# Nanobody design against a Selenomonadaceae PTS sugar transporter subunit IIA

The nanobody covered a mostly helical surface of PTS sugar transporter subunit IIA from Selenomonadaceae, where aromatic and aliphatic side chains lay beside accessible stretches of backbone. All structures and outcomes here were computed rather than measured, so real binding may differ.

Target sequence, possibly a single domain of the protein: MKMIFVANEHLATALQESLAGYFDRPDTAAVDFCYPDHEAGTRRLAKILSEALDRNPAENFLILADTFGSTAYNETSLLLSRTGLSGRAVVVTGMNLPMAIKYYGLKDAVSLGYLHELQEDAAKESYAG

Starting nanobody (VHH): QVKLEESGGGLVQAGGSLRLSCAASERIPNVLADAWFRQAPGAEREFVAVITGLGGFTYYADSVKGRFTISRDNAKVTVYLQMNNLKREDTAVYFCAVMLKGRNFVTPENYNYWGQGTQVTVSS

Predicted structure:
């Protein structure tokens, strides 16, 4: 499945670059939702989703978002709904490097349903802090 | 060169428990993941459990989920596998492995360092 980072400003690109220090040329995408033109972020995300589906019509998506309720999160959720992809994507909020490592190392070995379980575990560990 | 050595294997009755240890000869920097694999006679090496270097997140094969627990000490020199409620099908040689840079956690070919293995035998 395809892993995508989404965040306000430049955090998505920064996390993508950090992940590349741990995996050999990881196949990911990053979308930065920069003020004042958040629509550019939405258009870039739509292109990434469309191109992934052109290559593999059965593609599933693992999307790591900066925080619940951010512009990046809200625009992503709206786009998935409008394109009918909500059932083929898992969106995980509160992204960080350990989470990116966990998900990238497992995404091709687990089902979409199992990724929902991993989302629950990650939220508990971050919250227990 | 870094060497990994497993210990704690042996003979145990079904329903019993064992704790495996994996010690590295020296500290390994930037460990992506520590894992346990196992191999029964005539079978391919199969994934058992993994713990990530950052954040300590774990993942288990379905066959051991709820019975086995992988952990690592704070010094990150020793990795453990607590095996509870052991079954005859758990009989195998258990190997620890370390990944520095790879693609996924469940593929043996992605691991850089391997121990020699420790035998676990579960009797009825």
């Amino acid at each position: 499945m395809k892993m995508i980072f989404v965040a306000n400003e430049h955090l998505a690109t920064a996390l993508q670059e950090s992940l590349a220090g741990y995996f050999d040329r990881p196949d990911t995408a990053a979308v930065d939702f920069c003020y004042p033109d958040h629509e550019a972020g939405t258009r870039r995300l739509a292109k990434i989703l469309s191109e992934a589906l052109d290559r593999n019509p059965a593609e599933n998506f693992l999307i790591l978002a900066d925080t619940f309720g951010s512009t990046a999160y809200n625009e992503t959720s709206l786009l998935l709904s409008r394109t009918g992809l909500s059932g083929r994507a898992v969106v995980v909020t509160g992204m960080n490097l350990p989470m990116a490592i966990k998900y990238y190392g497992l995404k091709d070995a687990v089902s979409l349903g199992y990724l929902h379980e991993l989302q629950e575990d990650a939220a508990k560990e971050s919250y227990a802090g | 060169q870094v060497k990994l050595e497993e210990s704690g294997g042996g003979l145990v009755q079904a329903g019993g428990s064992l704790r495996l240890s994996c010690a590295a000869s020296e500290r390994i920097p930037n460990v992506l993941a520590d894992a346990w694999f196992r191999q029964a006679p005539g079978a391919e090496r199969e994934f058992v459990a993994v713990i990530t270097g950052l954040g300590g997140f774990t993942y288990y094969a379905d066959s051991v989920k709820g019975r086995f627990t992988i952990s690592r000490d704070n010094a990150k020199v020793t990795v453990y596998l607590q095996m509870n409620n052991l079954k005859r099908e758990d009989t195998a040689v258990y190997f620890c492995a370390v990944m520095l840079k790879g693609r996924n956690f469940v593929t043996p070919e992605n691991y850089n360092y391997w121990g020699q293995g420790t035998q676990v035998t579960v009797s009825s």

Numbering is sequential along each chain and follows no antibody scheme. At the start, binder Leu32 in CDR1 and Lys101 in CDR3 lay against target Tyr22 and Phe23. In CDR2, binder Leu54, Phe57 and Tyr59 spanned the surface from target Tyr22 past Pro98 to Tyr114. Binder Phe105 in CDR3 sat among target Phe23, Ile101, Lys102, Gly105 and Leu106. Binder Val106 touched target Ala109, and Lys65 in the binder's framework formed a salt bridge with target Glu117.

Each candidate was made from, and compared with, the best design up to that point, called the parent.

## 1. L54I

L54I in CDR2 left predicted affinity about level. Leucine had touched target Tyr22, Leu97, Pro98 and Ile101, and isoleucine kept all but Leu97, while a backbone hydrogen bond appeared between binder Gly102 and target Asp24. This nonpolar patch seemed to accept either isomer. The parent was retained.

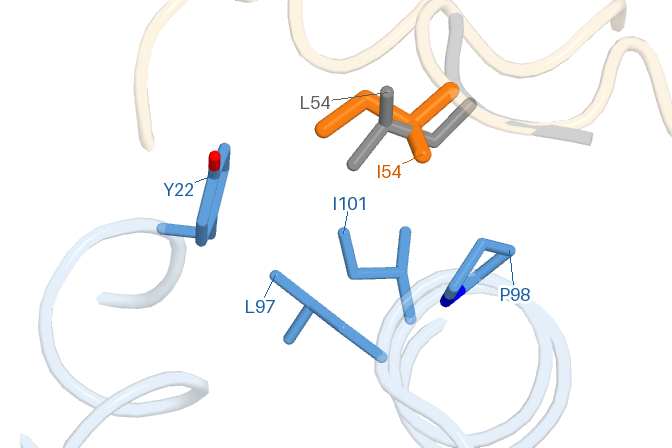
L54I beside target Tyr22, Leu97, Pro98 and Ile101, with the old side chain gray, the new one orange and target residues blue. Only one of the repeated predictions is pictured each time, with dashes for its possible hydrogen bonds; the text goes by what most predictions agree on, which may be fewer bonds.

## 2. Y59R

With Y59R in CDR2, predicted affinity fell sharply. The tyrosine ring had rested on target Leu106, Val110 and Tyr114, a largely hydrophobic surface that probably suited a flexible, charged arginine poorly. The candidate could not be placed reliably on the target, so its new contacts were unknown.

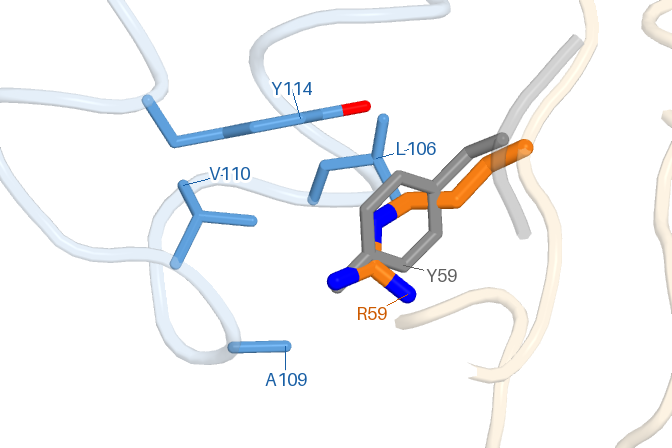
Y59R with target Leu106, Ala109, Val110 and Tyr114.

## 3. Y59F+F105S

Combining Y59F in CDR2 with F105S in CDR3 caused a large fall in predicted affinity. No dependable binding geometry emerged. Position 59 lost only a hydroxyl, whereas position 105 lost the ring that had nestled against target Phe23 and the helix from Ile101 to Leu106. The missing ring was the likelier cause, but neither replacement was tested alone.

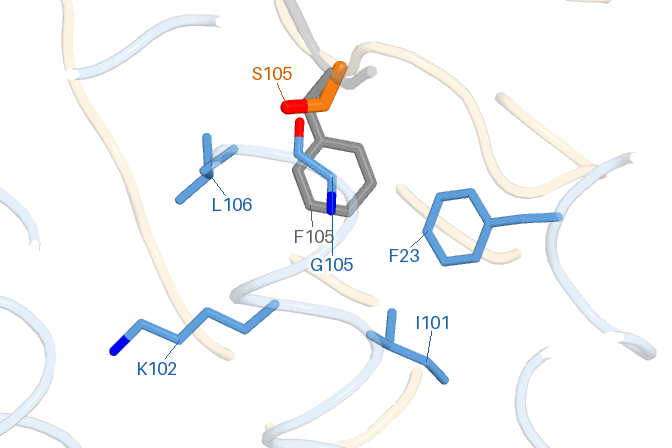
F105S, laid onto the parent's pose, with target Phe23, Ile101, Lys102, Gly105 and Leu106.

## 4. F57Y+N104L

After F57Y in CDR2 and N104L in CDR3, predicted affinity fell. In the parent, Phe57 had met target Pro98, Lys102 and Glu125, and Asn104 had only grazed target Gly105. The added hydroxyl may have been hard to accommodate, or leucine may have disturbed CDR3. With the candidate's placement uncertain, the contacts could not settle this.

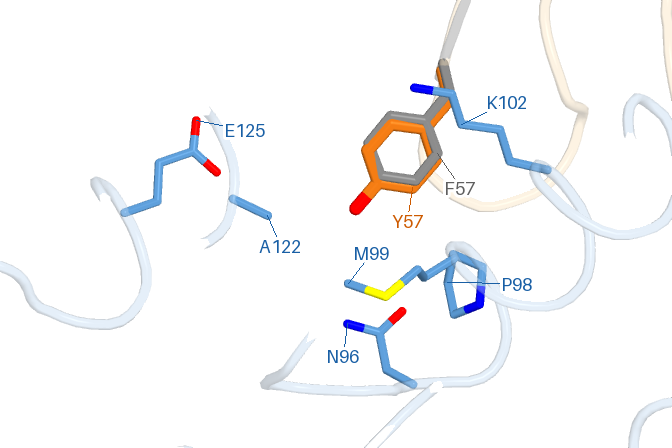
F57Y amid target Asn96, Pro98, Met99, Lys102, Ala122 and Glu125.

## 5. L32F

L32F in CDR1 sent predicted affinity steeply down. Leucine had fitted against target Tyr22, Phe23 and Ile101, and the phenylalanine version gave no trustworthy complex. Although aromatic rings often pair well, a larger, more rigid side chain may have lacked room here.

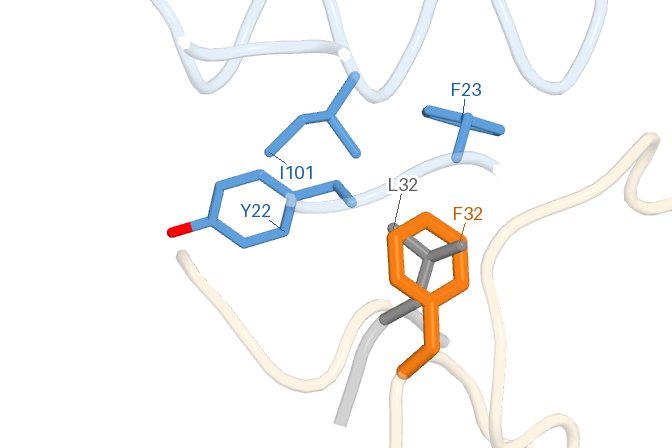
L32F next to target Tyr22, Phe23 and Ile101.

## 6. T52V+L54I

With T52V+L54I, both in CDR2, predicted affinity rose. Binder Thr52 had brushed target Lys102, and valine brushed target Ile101 instead. Binder Ile54 again held target Tyr22, Pro98 and Ile101 without Leu97. Nearby, binder Phe57 traded target Pro98 for Leu106, and binder Phe105 lost contact with target Lys102.

Because L54I alone had been neutral, the gain probably came from T52V or from the pairing. Exchanging a hydroxyl for a methyl group may have suited the nonpolar surroundings. This candidate became the parent.

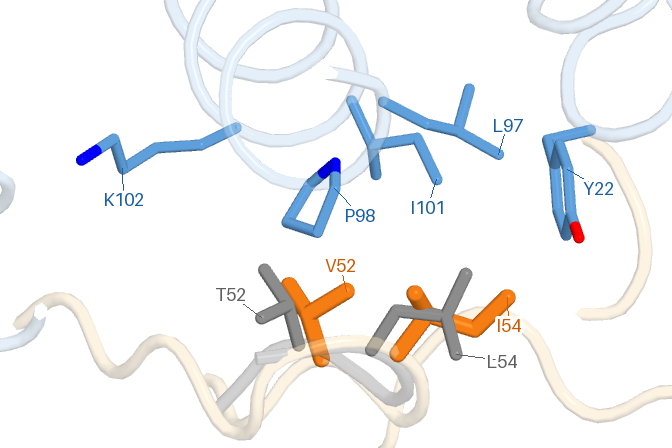
T52V+L54I with target Tyr22, Leu97, Pro98, Ile101 and Lys102.

## 7. L32F+K101I

L32F in CDR1 together with K101I in CDR3 lowered predicted affinity greatly. Both original side chains had leaned on target Tyr22 and Phe23, and the candidate had no reliable position on the target. L32F had already been costly by itself, so little could be concluded about isoleucine at binder position 101.

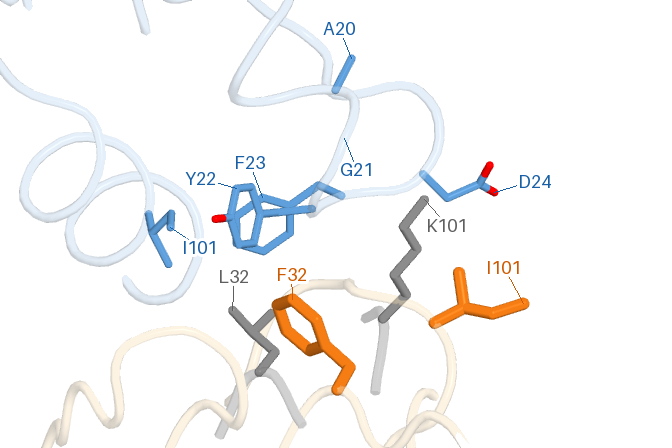
L32F+K101I near target Ala20 through Asp24 and target Ile101.

## 8. G53R+N110S

G53R in CDR2 and N110S in CDR3 brought a rise in predicted affinity. Neither position had a persistent contact with the target before or after. Elsewhere, binder Leu32 regained target Ile101, and binder Phe105 regained target Lys102. An indirect effect on loop shape was plausible, although the contacts did not show which replacement mattered. Both were carried forward with T52V+L54I.

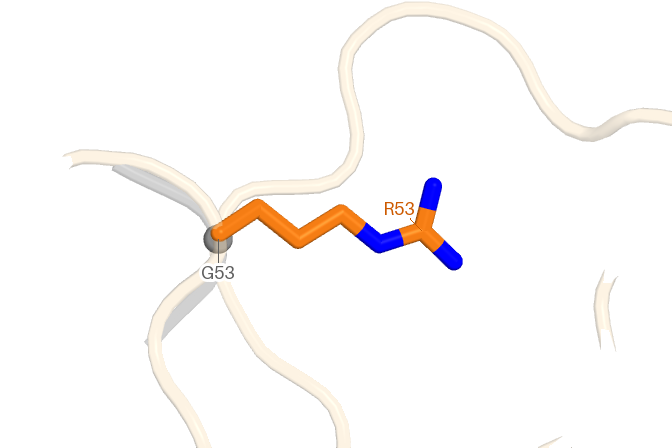
G53R, with no target residue near enough to be drawn.

## 9. F57A+G102N

When F57A in CDR2 was paired with G102N in CDR3, predicted affinity fell far below the parent's. Alanine still touched target Lys102 but no longer reached Leu106. Binder Gly102 had made a backbone hydrogen bond with target Asp24, whereas asparagine only skimmed target Tyr22, Phe23 and Asp24.

Binder Leu32 also lost target Ile101, and binder Ile54 lost target Pro98. Removing the ring and restricting a flexible glycine backbone could each have loosened the interface.

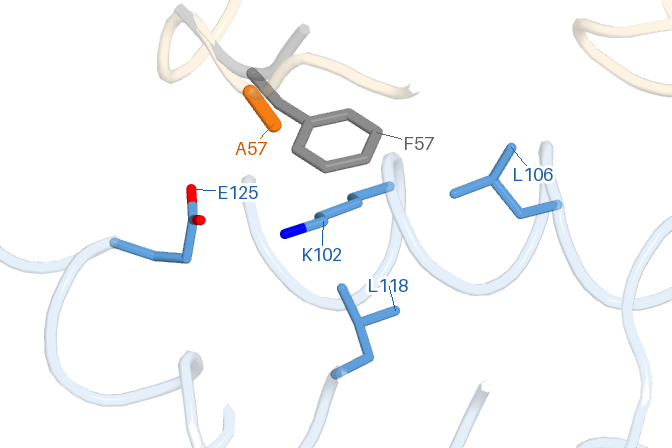
F57A with target Lys102, Leu106, Leu118 and Glu125.

## 10. I54G+Y59D

The CDR2 pair I54G+Y59D produced a steep fall in predicted affinity. Glycine removed the side chain that had covered target Tyr22, Pro98 and Ile101. Aspartate put a short, charged group in place of the ring facing target Leu106, Val110 and Tyr114. Both probably sacrificed hydrophobic contact, though the resulting complex was too uncertain to interpret.

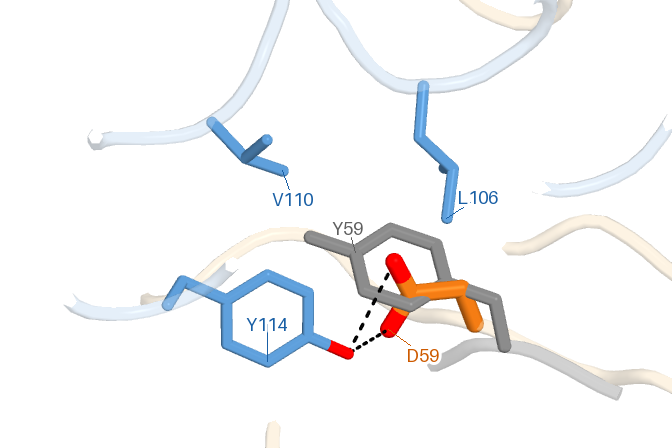
Y59D beside target Leu106, Val110 and Tyr114.

## 11. K101Y+N104Q

Under K101Y+N104Q, both in CDR3, predicted affinity dropped sharply. Binder Lys101 had lain along target Gly21, Tyr22 and Phe23, but tyrosine hardly reached Tyr22. The backbone hydrogen bond from binder Gly102 moved from target Asp24 to Tyr22.

Binder Gln104 gained hydrogen bonds to the backbone of target Tyr104 and Asp108 and rested against Asp108. These new bonds apparently could not offset the disruption around target Tyr22.

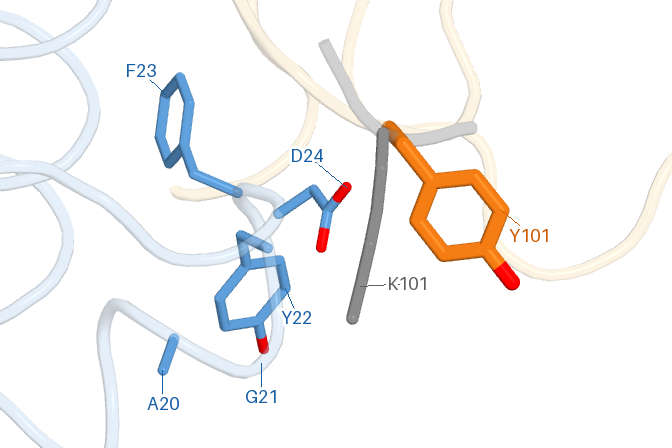
K101Y alongside target Ala20, Gly21, Tyr22, Phe23 and Asp24.

## 12. F57L+G102R

F57L in CDR2 with G102R in CDR3 led to much lower predicted affinity. The parent's Phe57 had contacted target Lys102 and Leu106, and its Gly102 had bonded to target Asp24. The candidate's binding geometry was unresolved. As in candidate 9, the ring and the glycine were replaced together, so their contributions could not be separated.

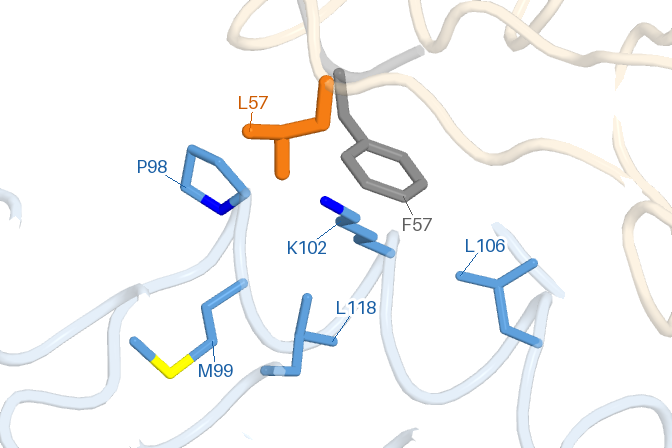
F57L among target Pro98, Met99, Lys102, Leu106 and Leu118.

## 13. Y59A+N104L

Y59A in CDR2 plus N104L in CDR3 made predicted affinity fall heavily. Alanine kept target Leu106 but lost Val110 and Tyr114. Binder Leu104 settled against target Gly105 and Asp108, making more contact than asparagine had. The result fitted a need for the ring at position 59, although N104L had also appeared in an earlier fall and may have contributed.

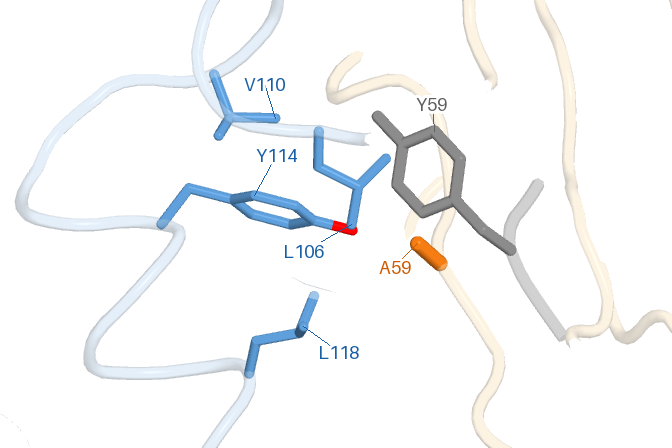
Y59A with target Leu106, Val110, Tyr114 and Leu118.

## 14. L32N

L32N in CDR1 raised predicted affinity. Leucine had made nonpolar contact with target Tyr22, Phe23 and Ile101. Asparagine stayed against Tyr22 only, but formed a hydrogen bond to its backbone, and binder Phe57 gained target Leu118.

Taken with L32F, this suggested that the site preferred a compact side chain able to satisfy a backbone polar group over added hydrophobic bulk. L32N was kept in the new parent.

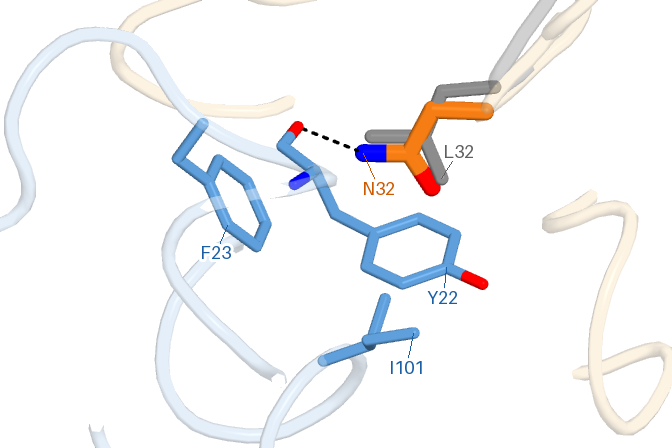
L32N next to target Tyr22, Phe23 and Ile101.

## 15. G55P

With G55P in CDR2, predicted affinity fell. Proline sat against target Pro98, which glycine had only grazed. However, binder Ile54 lost target Pro98 and Ile101, and binder Asn32 lost its packing against target Tyr22. Proline's constrained backbone probably reshaped the loop at the expense of these contacts, and the replacement was not kept.

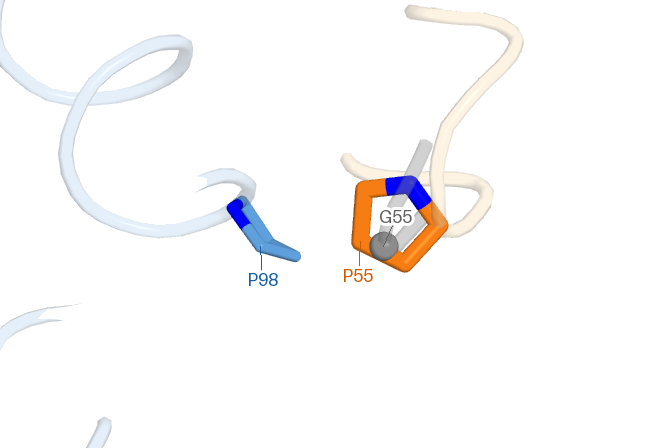
G55P beside target Pro98.

## The resulting design

Candidate 14 was the best overall. It carried L32N+T52V+G53R+L54I+N110S, and its predicted affinity was far above that of the starting nanobody.

Final sequence: QVKLEESGGGLVQAGGSLRLSCAASERIPNVNADAWFRQAPGAEREFVAVIVRIGGFTYYADSVKGRFTISRDNAKVTVYLQMNNLKREDTAVYFCAVMLKGRNFVTPESYNYWGQGTQVTVSS

Its interface was modelled with confidence. Alongside the hydrophobic packing, binder Asn32, Lys101, Gly102 and Phe105 formed hydrogen bonds to the backbone of target Tyr22, Ala20, Asp24 and Gly105, respectively.

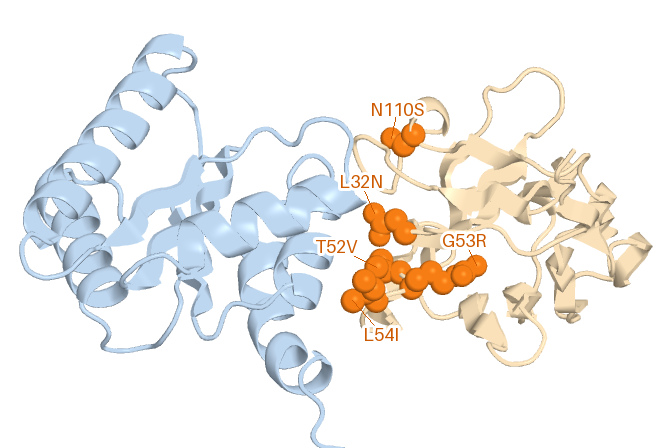
The whole final complex, with the target pale blue, the binder pale orange and side chains that differ from the start as orange spheres.

## What the predictions favored

Across the target's helical face, the predictions favored large nonpolar or aromatic side chains. Binder Tyr59 covered target Leu106, Val110 and Tyr114, binder Phe57 lay on target Lys102, Leu106 and Leu118, and binder Phe105 bridged target Phe23 and the adjacent helix. A branched aliphatic residue at binder position 54 suited target Tyr22, Pro98 and Ile101. Every candidate that altered one of those binder rings lost predicted affinity, although only Tyr59 was replaced alone.

Along target Ala20 to Asp24, the predictions favored partners for the backbone: a compact asparagine at binder position 32, a long, flexible lysine at 101 and glycine at 102, the latter two supported only by paired replacements. Binder Val52, Arg53 and Ser110 came with predicted gains despite little or no direct contact.

The changes to avoid, by these predictions, were charge or truncation at binder position 59, aromatic bulk at 32 and proline at 55, along with replacements that won a new local contact while displacing established ones.